User: The target is Protein translation factor SUI1 homolog, from Cenarchaeum symbiosum.

Target sequence: MAVICNTCGLPEDLCACGDLAKDSTKIIIRLETRRFKKKGTMIEGLDPKLNNLENVAKELKNKYACGGTAKEGYVFLQGDHRDTIKDTLVGLGFPESSIELH

Starting minibinder: SYDYREARRYVKEFLKTGNIEGLYNAVLFYPKEAEEVLIRKFPKLSKRIRRKALKKLIKFAKEDGKFGEFEVKILEKVLKELD

Predicted complex (target, then binder):
């Protein structure tokens, strides 16, 4: 049975939508509380092969005037930025439909 | 850089007052800069005192579970460098 991609209509072995499915990867935003009640905003689901996570962290730290770090697959920012971080990520080119606030 | 100045400020405060909470904040949010500052400043402490402080920070990071693993690696590297 030949598998046809519902998005582009091509056979699966010719379909490039898998490469573009990176735009549908869920980006999870959640509050993380560490020892001493230190709060941070976790931004998970960032593929380091598709994104320069150090640059993403730099842009966010500049916008929020806060500390933070980038690691493989996530950015961790000092403080609770859930109110505005979704809009900021959209401004950096991340699809809004891929971003979930938890 | 701002990150370096903040890390240095927290490490300096720890050296003056023993504020380990602030030092952990520096490791969480300025980890590369905190590593550098600790390697430069902690040799001035007695081996006993710096080992005690670093092991306590490692304990804090381990108690944060999987999200503290990065901090454990940084702090263990600093401990090894200073031994």
């Amino acid at each position: 049975m030949a598998v046809i991609c519902n998005t582009c209509g091509l056979p699966e072995d010719l379909c490039a939508c898998g490469d573009l499915a990176k735009d549908s990867t869920k980006i999870i935003i959640r509050l993380e509380t560490r020892r001493f009640k230190k709060k941070g905003t976790m931004i998970e689901g960032l593929d380091p092969k598709l994104n320069n996570l150090e640059n993403v962290a730099k842009e966010l730290k500049n916008k929020y005037a806060c500390g933070g770090t980038a690691k493989e697959g996530y950015v961790f920012l000092q403080g609770d930025h859930r109110d505005t971080i979704k809009d900021t990520l959209v401004g950096l080119g991340f699809p809004e439909s891929s971003i979930e606030l938890h | 850089s701002y990150d370096y100045r903040e890390a240095r400020r927290y490490v300096k405060e720890f050296l003056k007052t023993g504020n380990i909470e602030g030092l952990y904040n520096a490791v969480l949010f300025y980890p590369k800069e905190a590593e550098e500052v600790l390697i430069r400043k902690f040799p001035k402490l007695s081996k006993r005192i710096r080992r005690k402080a670093l092991k306590k920070l490692i304990k804090f990071a381990k108690e944060d579970g999987k999200f503290g693993e990065f901090e454990v690696k940084i702090l263990e590297k600093v401990l090894k460098e200073l031994d």

All structures and effects described here are a model's predictions, plausible but untested by experiment.

What happens when the binder takes the swaps D64E and E69I?

Expert: Predicted binding is slightly stronger, and this mutant becomes the current lead. In helix 4, Asp64 forms a salt bridge with the target's Arg34. The longer Glu64 instead rests against that arginine and hydrogen-bonds to the backbone of neighboring Arg35. Position 69, in helix 5, has no lasting target contact before or after, though its contribution cannot be separated out.

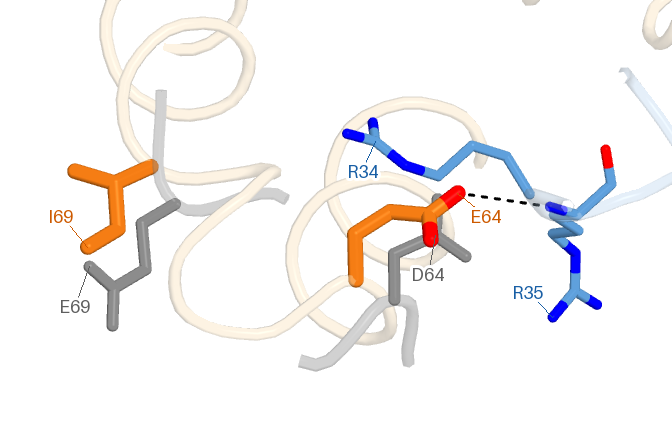
D64E and E69I with target Arg34 and Arg35, showing old side chains in gray, new ones in orange and target residues in blue. In every panel, a dashed line is a polar contact in that particular model; only those that persist from model to model count as bonds in the text.

User: What about F29R with F60W?

Expert: This mutant is far less likely to bind, by the model, which cannot place it reliably. In the current lead, Phe29 of helix 2 nestles against target Gly67, Phe76, Leu77 and Gln78, while Phe60 of helix 4 meets target Arg35 and Phe36. Arginine may suit the largely nonpolar site poorly, but the bulkier tryptophan could also interfere.

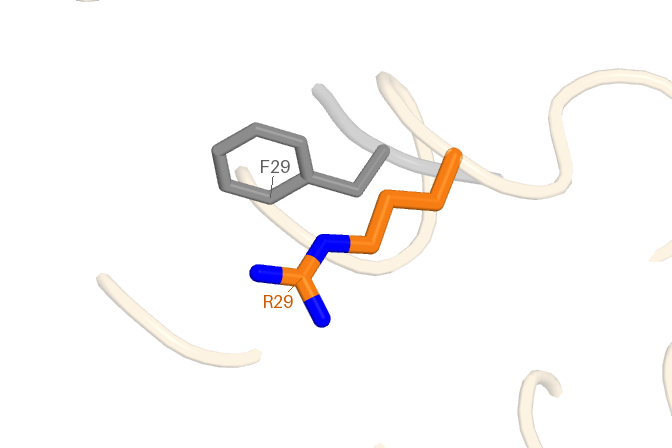
F29R, with the old binder superimposed on the new pose and no target residue near enough to draw.

User: And F70N?

Expert: Predicted binding is about the same, so the current lead stays. Phe70, in helix 5, lies against target Lys71, which the smaller asparagine only grazes. The binder's Phe67 gains a backbone hydrogen bond with that lysine, and its Leu28 reaches target Phe76, perhaps offsetting the losses.

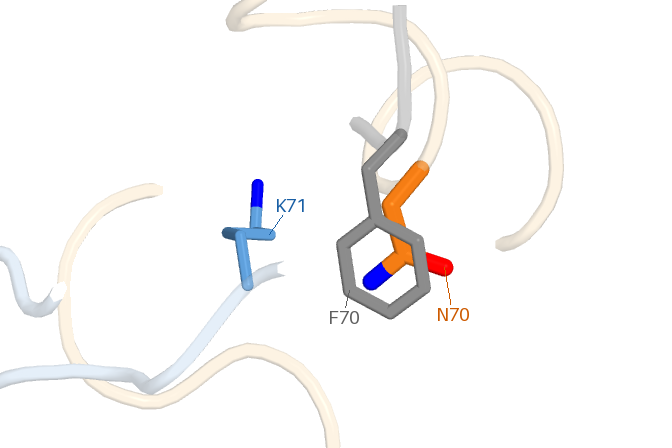
F70N beside target Lys71.

User: What does E21F do?

Expert: It is predicted to impair binding severely. Glu21, in helix 2, touches target Phe36, and the mutant has no dependable binding arrangement. Pairing two aromatic rings might seem attractive, but the added bulk or lost charge may outweigh any benefit.

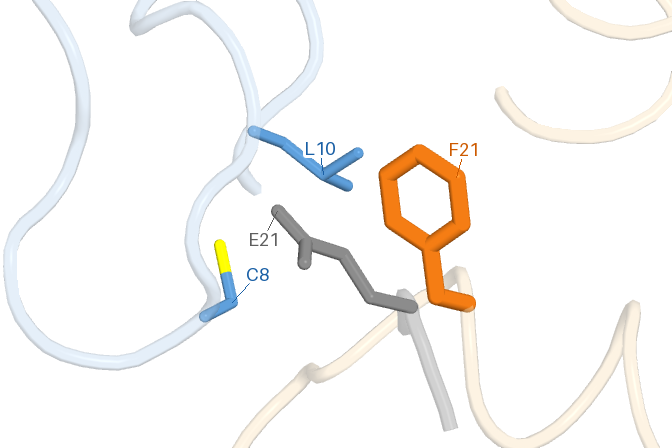
E21F near target Cys8 and Leu10, with the old binder overlaid on the new pose.

User: How do L28Q and F70W fare?

Expert: The pair is computed to be unfavorable. Leu28, in helix 2, normally leans on target Arg34 and Lys38, and Phe70 on target Lys71. These basic residues have long hydrocarbon stems, which may suit leucine better than polar glutamine. With the mutant's placement uncertain, however, either swap could be responsible.

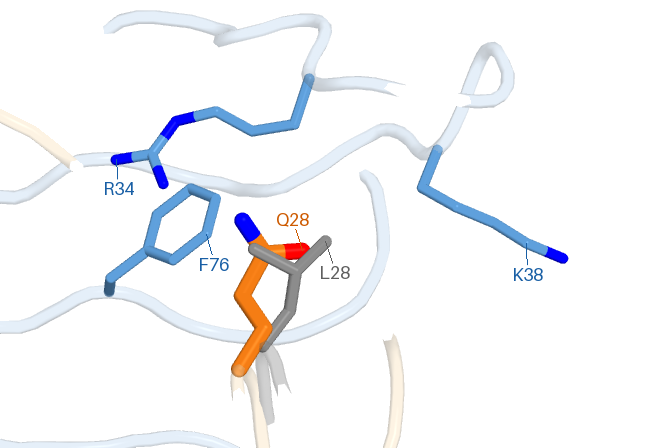
L28Q among target Arg34, Lys38 and Phe76.

User: What if N25E is paired with L28E?

Expert: Predicted binding is weaker, and the model settles on no trustworthy complex. In the current lead's helix 2, Asn25 touches target Lys38, and Leu28 touches both that lysine and Arg34. Acids look complementary to this basic patch, but losing leucine's nonpolar surface may cost more than charge attraction returns.

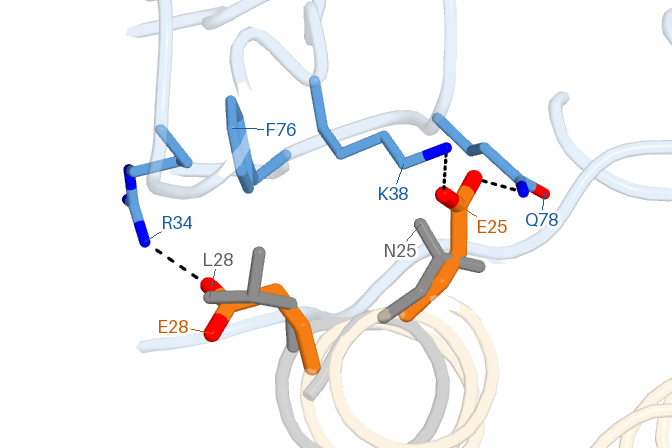
N25E and L28E with target Arg34, Lys38, Phe76 and Gln78.

User: How about Y2I and K32M?

Expert: They leave predicted binding essentially unchanged and are not kept. Position 2, in helix 1, shifts from target Cys66 to Ala65. In helix 3, neutral methionine gives up Lys32's salt bridge to target Glu54. A new bridge between binder Glu21 and target Lys38 may compensate.

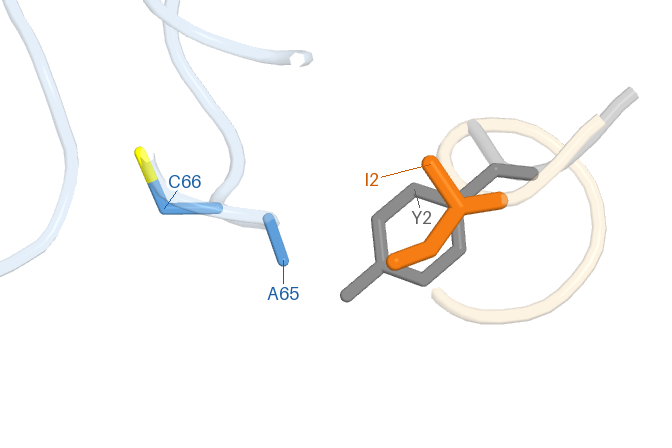
Y2I beside target Ala65 and Cys66.

User: What comes of F60D with E63Q?

Expert: The mutant is about as likely to bind, by the model, and the current lead stands. Asp60 loses the ring's contact with target Phe36 but forms a salt bridge with target Arg35, just as Gln63 gives one up. The job of pairing with that arginine seems to pass along helix 4.

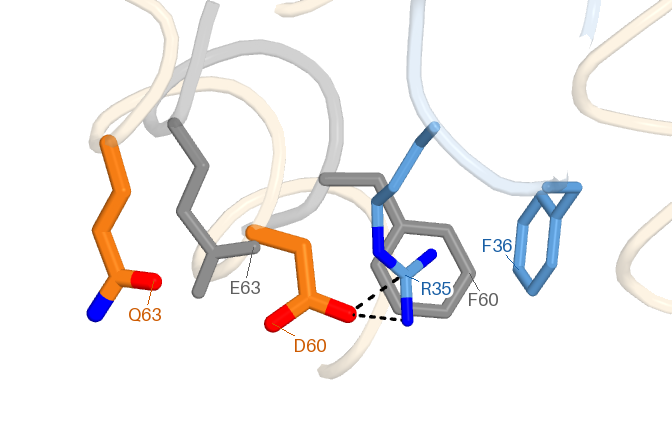
F60D and E63Q with target Arg35 and Phe36.

User: And Y24Q with F67W?

Expert: Together they are predicted to diminish binding. In the current lead, Tyr24 of helix 2 covers target Arg35 and Phe36, while Phe67 of helix 5 fits against target Arg34, Met42 and Tyr74. Removing one ring and enlarging the other could spoil either fit, and the mutant's position is too uncertain to tell which.

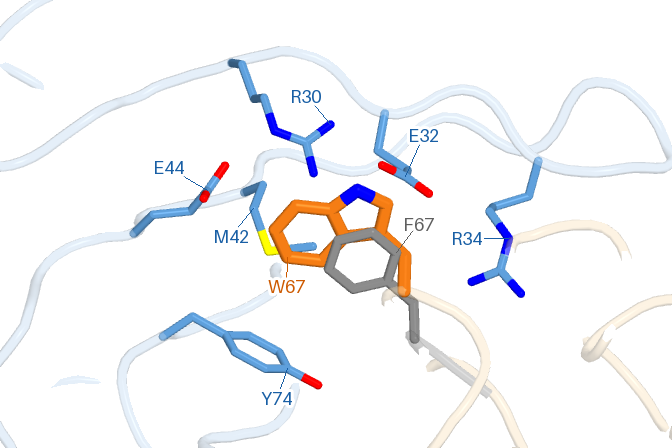
F67W with target Arg30, Glu32, Arg34, Met42, Glu44 and Tyr74.

User: What is the effect of L28Q with F67D?

Expert: Binding is predicted to be weaker, with no convincing docked structure. Both original side chains are hydrophobic and touch target Arg34, so polar replacements plausibly erode the packing around it. L28Q appears in an unfavorable pair again, but its own effect is not isolated.

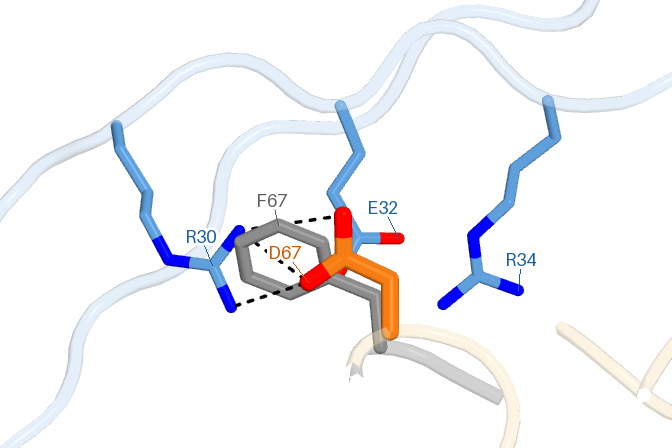
F67D with target Arg30, Glu32 and Arg34, the old binder overlaid on the new pose.

User: What do L15I and N25E do together?

Expert: They are predicted to boost binding greatly, and both enter the current lead. Position 15, in helix 1, has no persistent target contact either way. Glu25 keeps asparagine's contact with target Lys38, adding a salt bridge to it and a hydrogen bond to target Gln78. Binder Tyr10 also gains a hydrogen bond to that glutamine. Glutamate's reach and charge are the likely explanation, which casts suspicion on L28E in the earlier pairing.

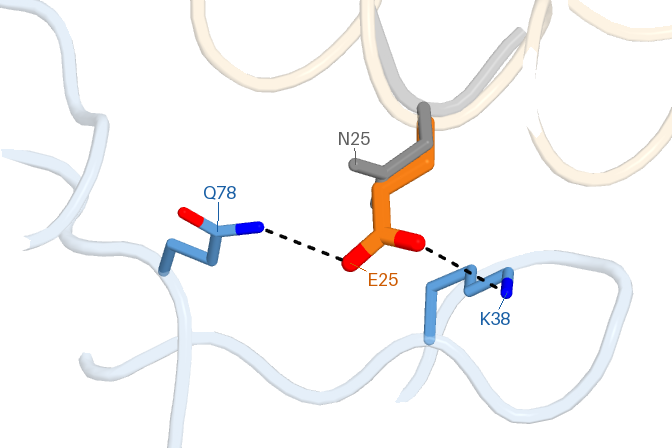
N25E with target Lys38 and Gln78.

User: How does E25Y with F70K compare?

Expert: It is computed to be strongly unfavorable. Tyr25 spreads over target Arg35, Phe36 and Lys38 and hydrogen-bonds to the Arg35 backbone, but it forfeits glutamate's salt bridge and its bond to target Gln78. Lys70 leaves target Lys71 and merely brushes neighboring Ala70. Since F70N is tolerated, losing Glu25 is the likelier cause, although a new positive charge near the target's lysine could hurt too.

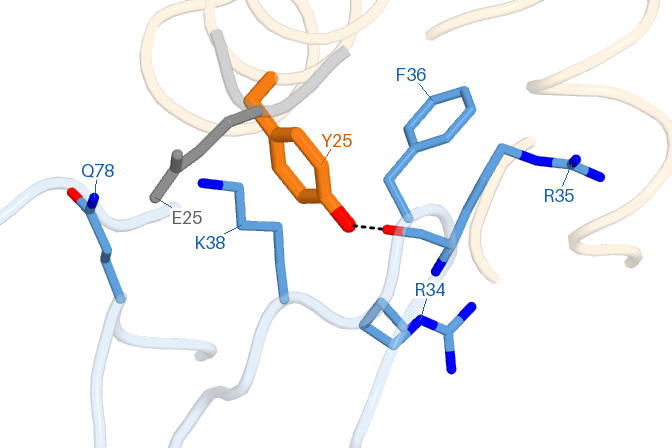
E25Y with target Arg34, Arg35, Phe36, Lys38 and Gln78.

User: What about F29L alone?

Expert: This swap is predicted to impair binding. Phe29 spans target Gly40, Gly67, Phe76, Leu77 and Gln78, and its backbone hydrogen-bonds to that of target Gly68. Leucine retains only Phe76 and Gln78. Hydrophobicity alone seems insufficient, perhaps because a flat ring fits better against the backbone that glycines leave exposed.

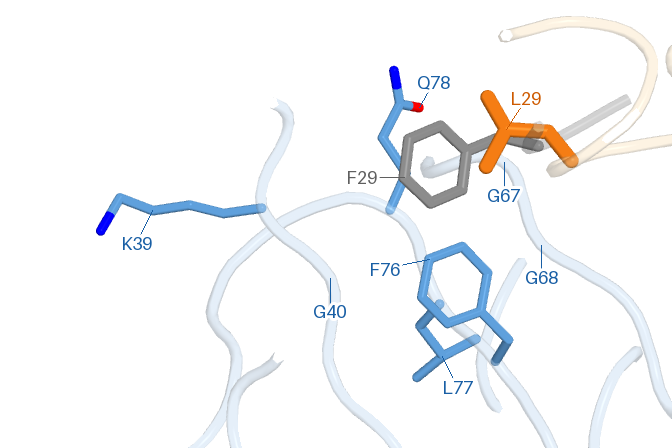
F29L with target Lys39, Gly40, Gly67, Gly68, Phe76, Leu77 and Gln78.

User: And F29T?

Expert: By the model, this mutant is also less likely to bind. Threonine reaches target Gly67, Phe76 and Gln78 but loses Gly40, Leu77 and the backbone bond to Gly68. Binder Lys59 also ends up near the like-charged target Arg35. Both smaller replacements suggest that this site needs the ring's breadth.

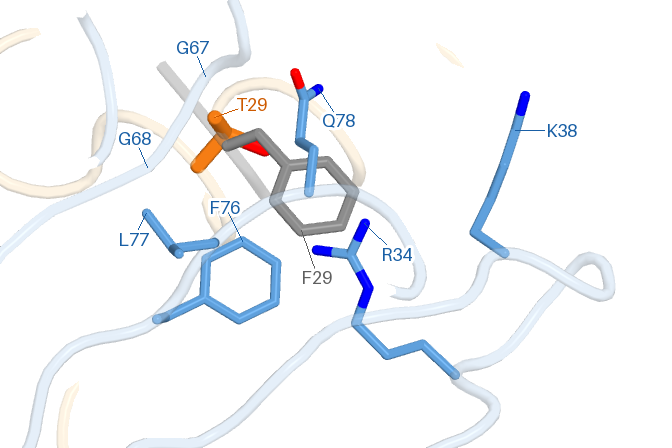
F29T with target Arg34, Lys38, Gly67, Gly68, Phe76, Leu77 and Gln78.

User: What does F60Y change?

Expert: It is predicted to improve binding slightly and joins the current lead. Tyrosine sits against target Arg35 and Phe36 just as phenylalanine does. Its hydroxyl gains no clear partner, so the contacts do not explain the small gain.

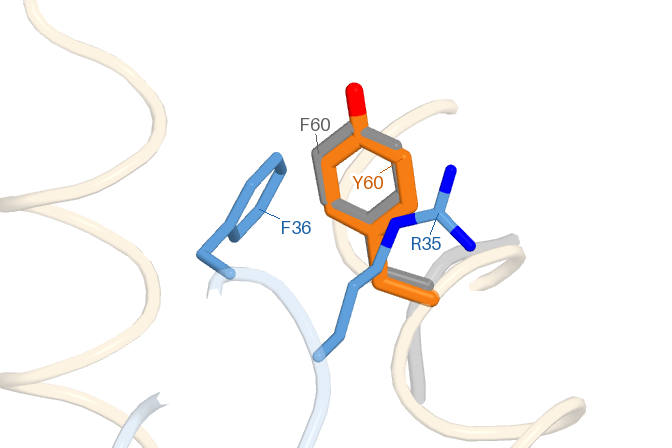
F60Y beside target Arg35 and Phe36.

User: How does Y30F turn out?

Expert: Predicted binding is weaker. Tyr30, in the loop after helix 2, hydrogen-bonds to target Gln78 and the backbone of target Gly67. Phenylalanine touches both residues but makes neither bond, suggesting that the hydroxyl helps anchor this loop.

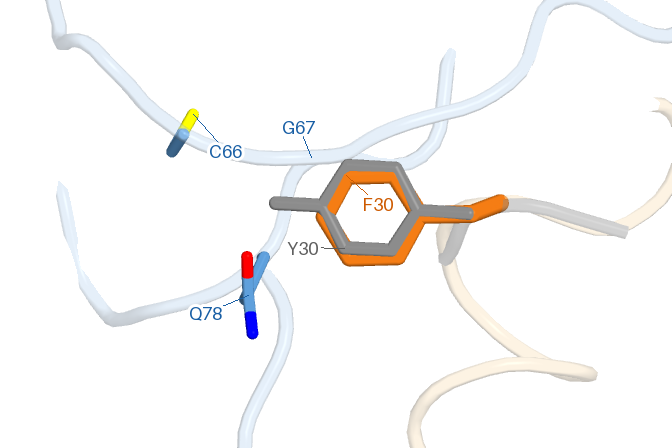
Y30F with target Cys66, Gly67 and Gln78.

User: What happens with E25N and Y60F?

Expert: These reversions are predicted to diminish binding sharply. Asn25 still touches target Lys38 but lacks the salt bridge and the hydrogen bond to target Gln78, while position 60 keeps its partners. Because the difference at 60 is slight on its own, most of the loss points to Glu25. Binder Ile15 remains, so it seems to offer little by itself.

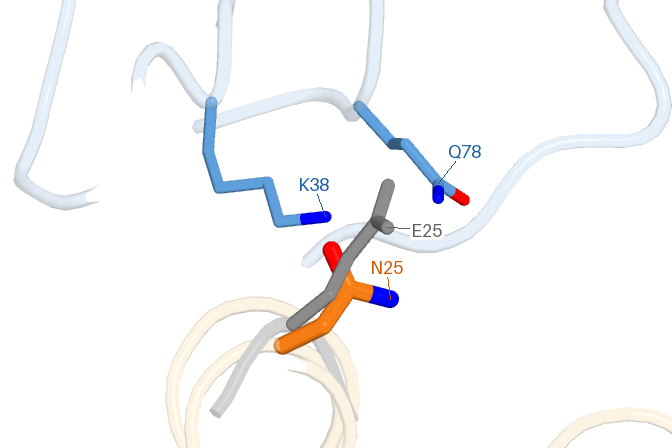
E25N with target Lys38 and Gln78.

User: And K12E with Y60F?

Expert: The combination is computed to be unfavorable. Position 12, in helix 1, holds no stable target contact in either form, and Phe60 still meets target Arg35 and Phe36. Giving up tyrosine's small advantage probably contributes, and the charge reversal may too, but the contacts offer no clear cause.

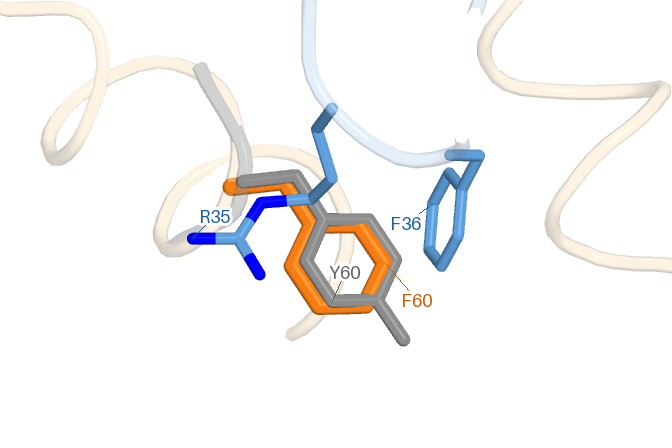
Y60F beside target Arg35 and Phe36.

User: Which design comes out best overall?

Expert: The current lead, carrying L15I, N25E, F60Y, D64E and E69I. Its predicted binding is far stronger than the starting design's, with moderate confidence in the modelled interface.

Final sequence: SYDYREARRYVKEFIKTGNIEGLYEAVLFYPKEAEEVLIRKFPKLSKRIRRKALKKLIKYAKEEGKFGIFEVKILEKVLKELD

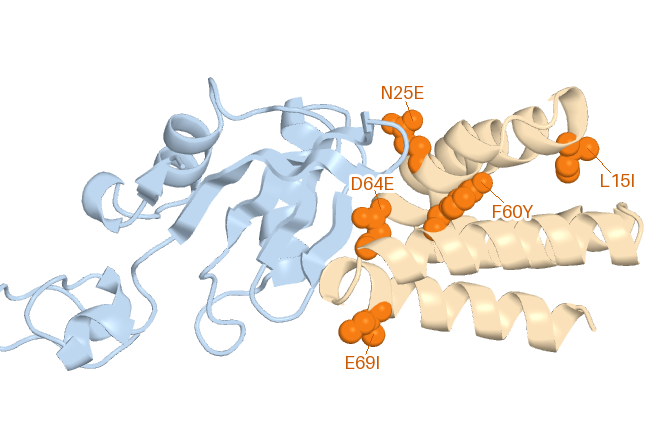
The whole final complex, with the target pale blue, the binder pale orange and side chains that differ from the start as orange spheres.

User: What does this target want from a binder?

Expert: The predictions most clearly favor three residues in helix 2 and the following loop. Glu25 supplies a charge for target Lys38 and a hydrogen bond to target Gln78. Phe29 lays a broad ring across the target's glycines, Phe76 and Leu77. Tyr30 offers a hydroxyl to the target's Gly67 and Gln78.

Around the target's Arg34, Arg35 and Phe36, the model slightly prefers binder Tyr60 and Glu64, the latter assessed only alongside Ile69. It also appears to favor aromatic or nonpolar side chains at binder Tyr24, Leu28 and Phe67, though that evidence comes from paired swaps.

The predictions argue against shrinking the binder's Phe29, removing Tyr30's hydroxyl, neutralizing Glu25 or putting phenylalanine at 21. They also caution against trading hydrophobic packing at 28 or 67 for acids simply because the target is basic there. Binder positions 2, 32, 63 and 70 look more flexible, at least when other contacts can make up for those lost.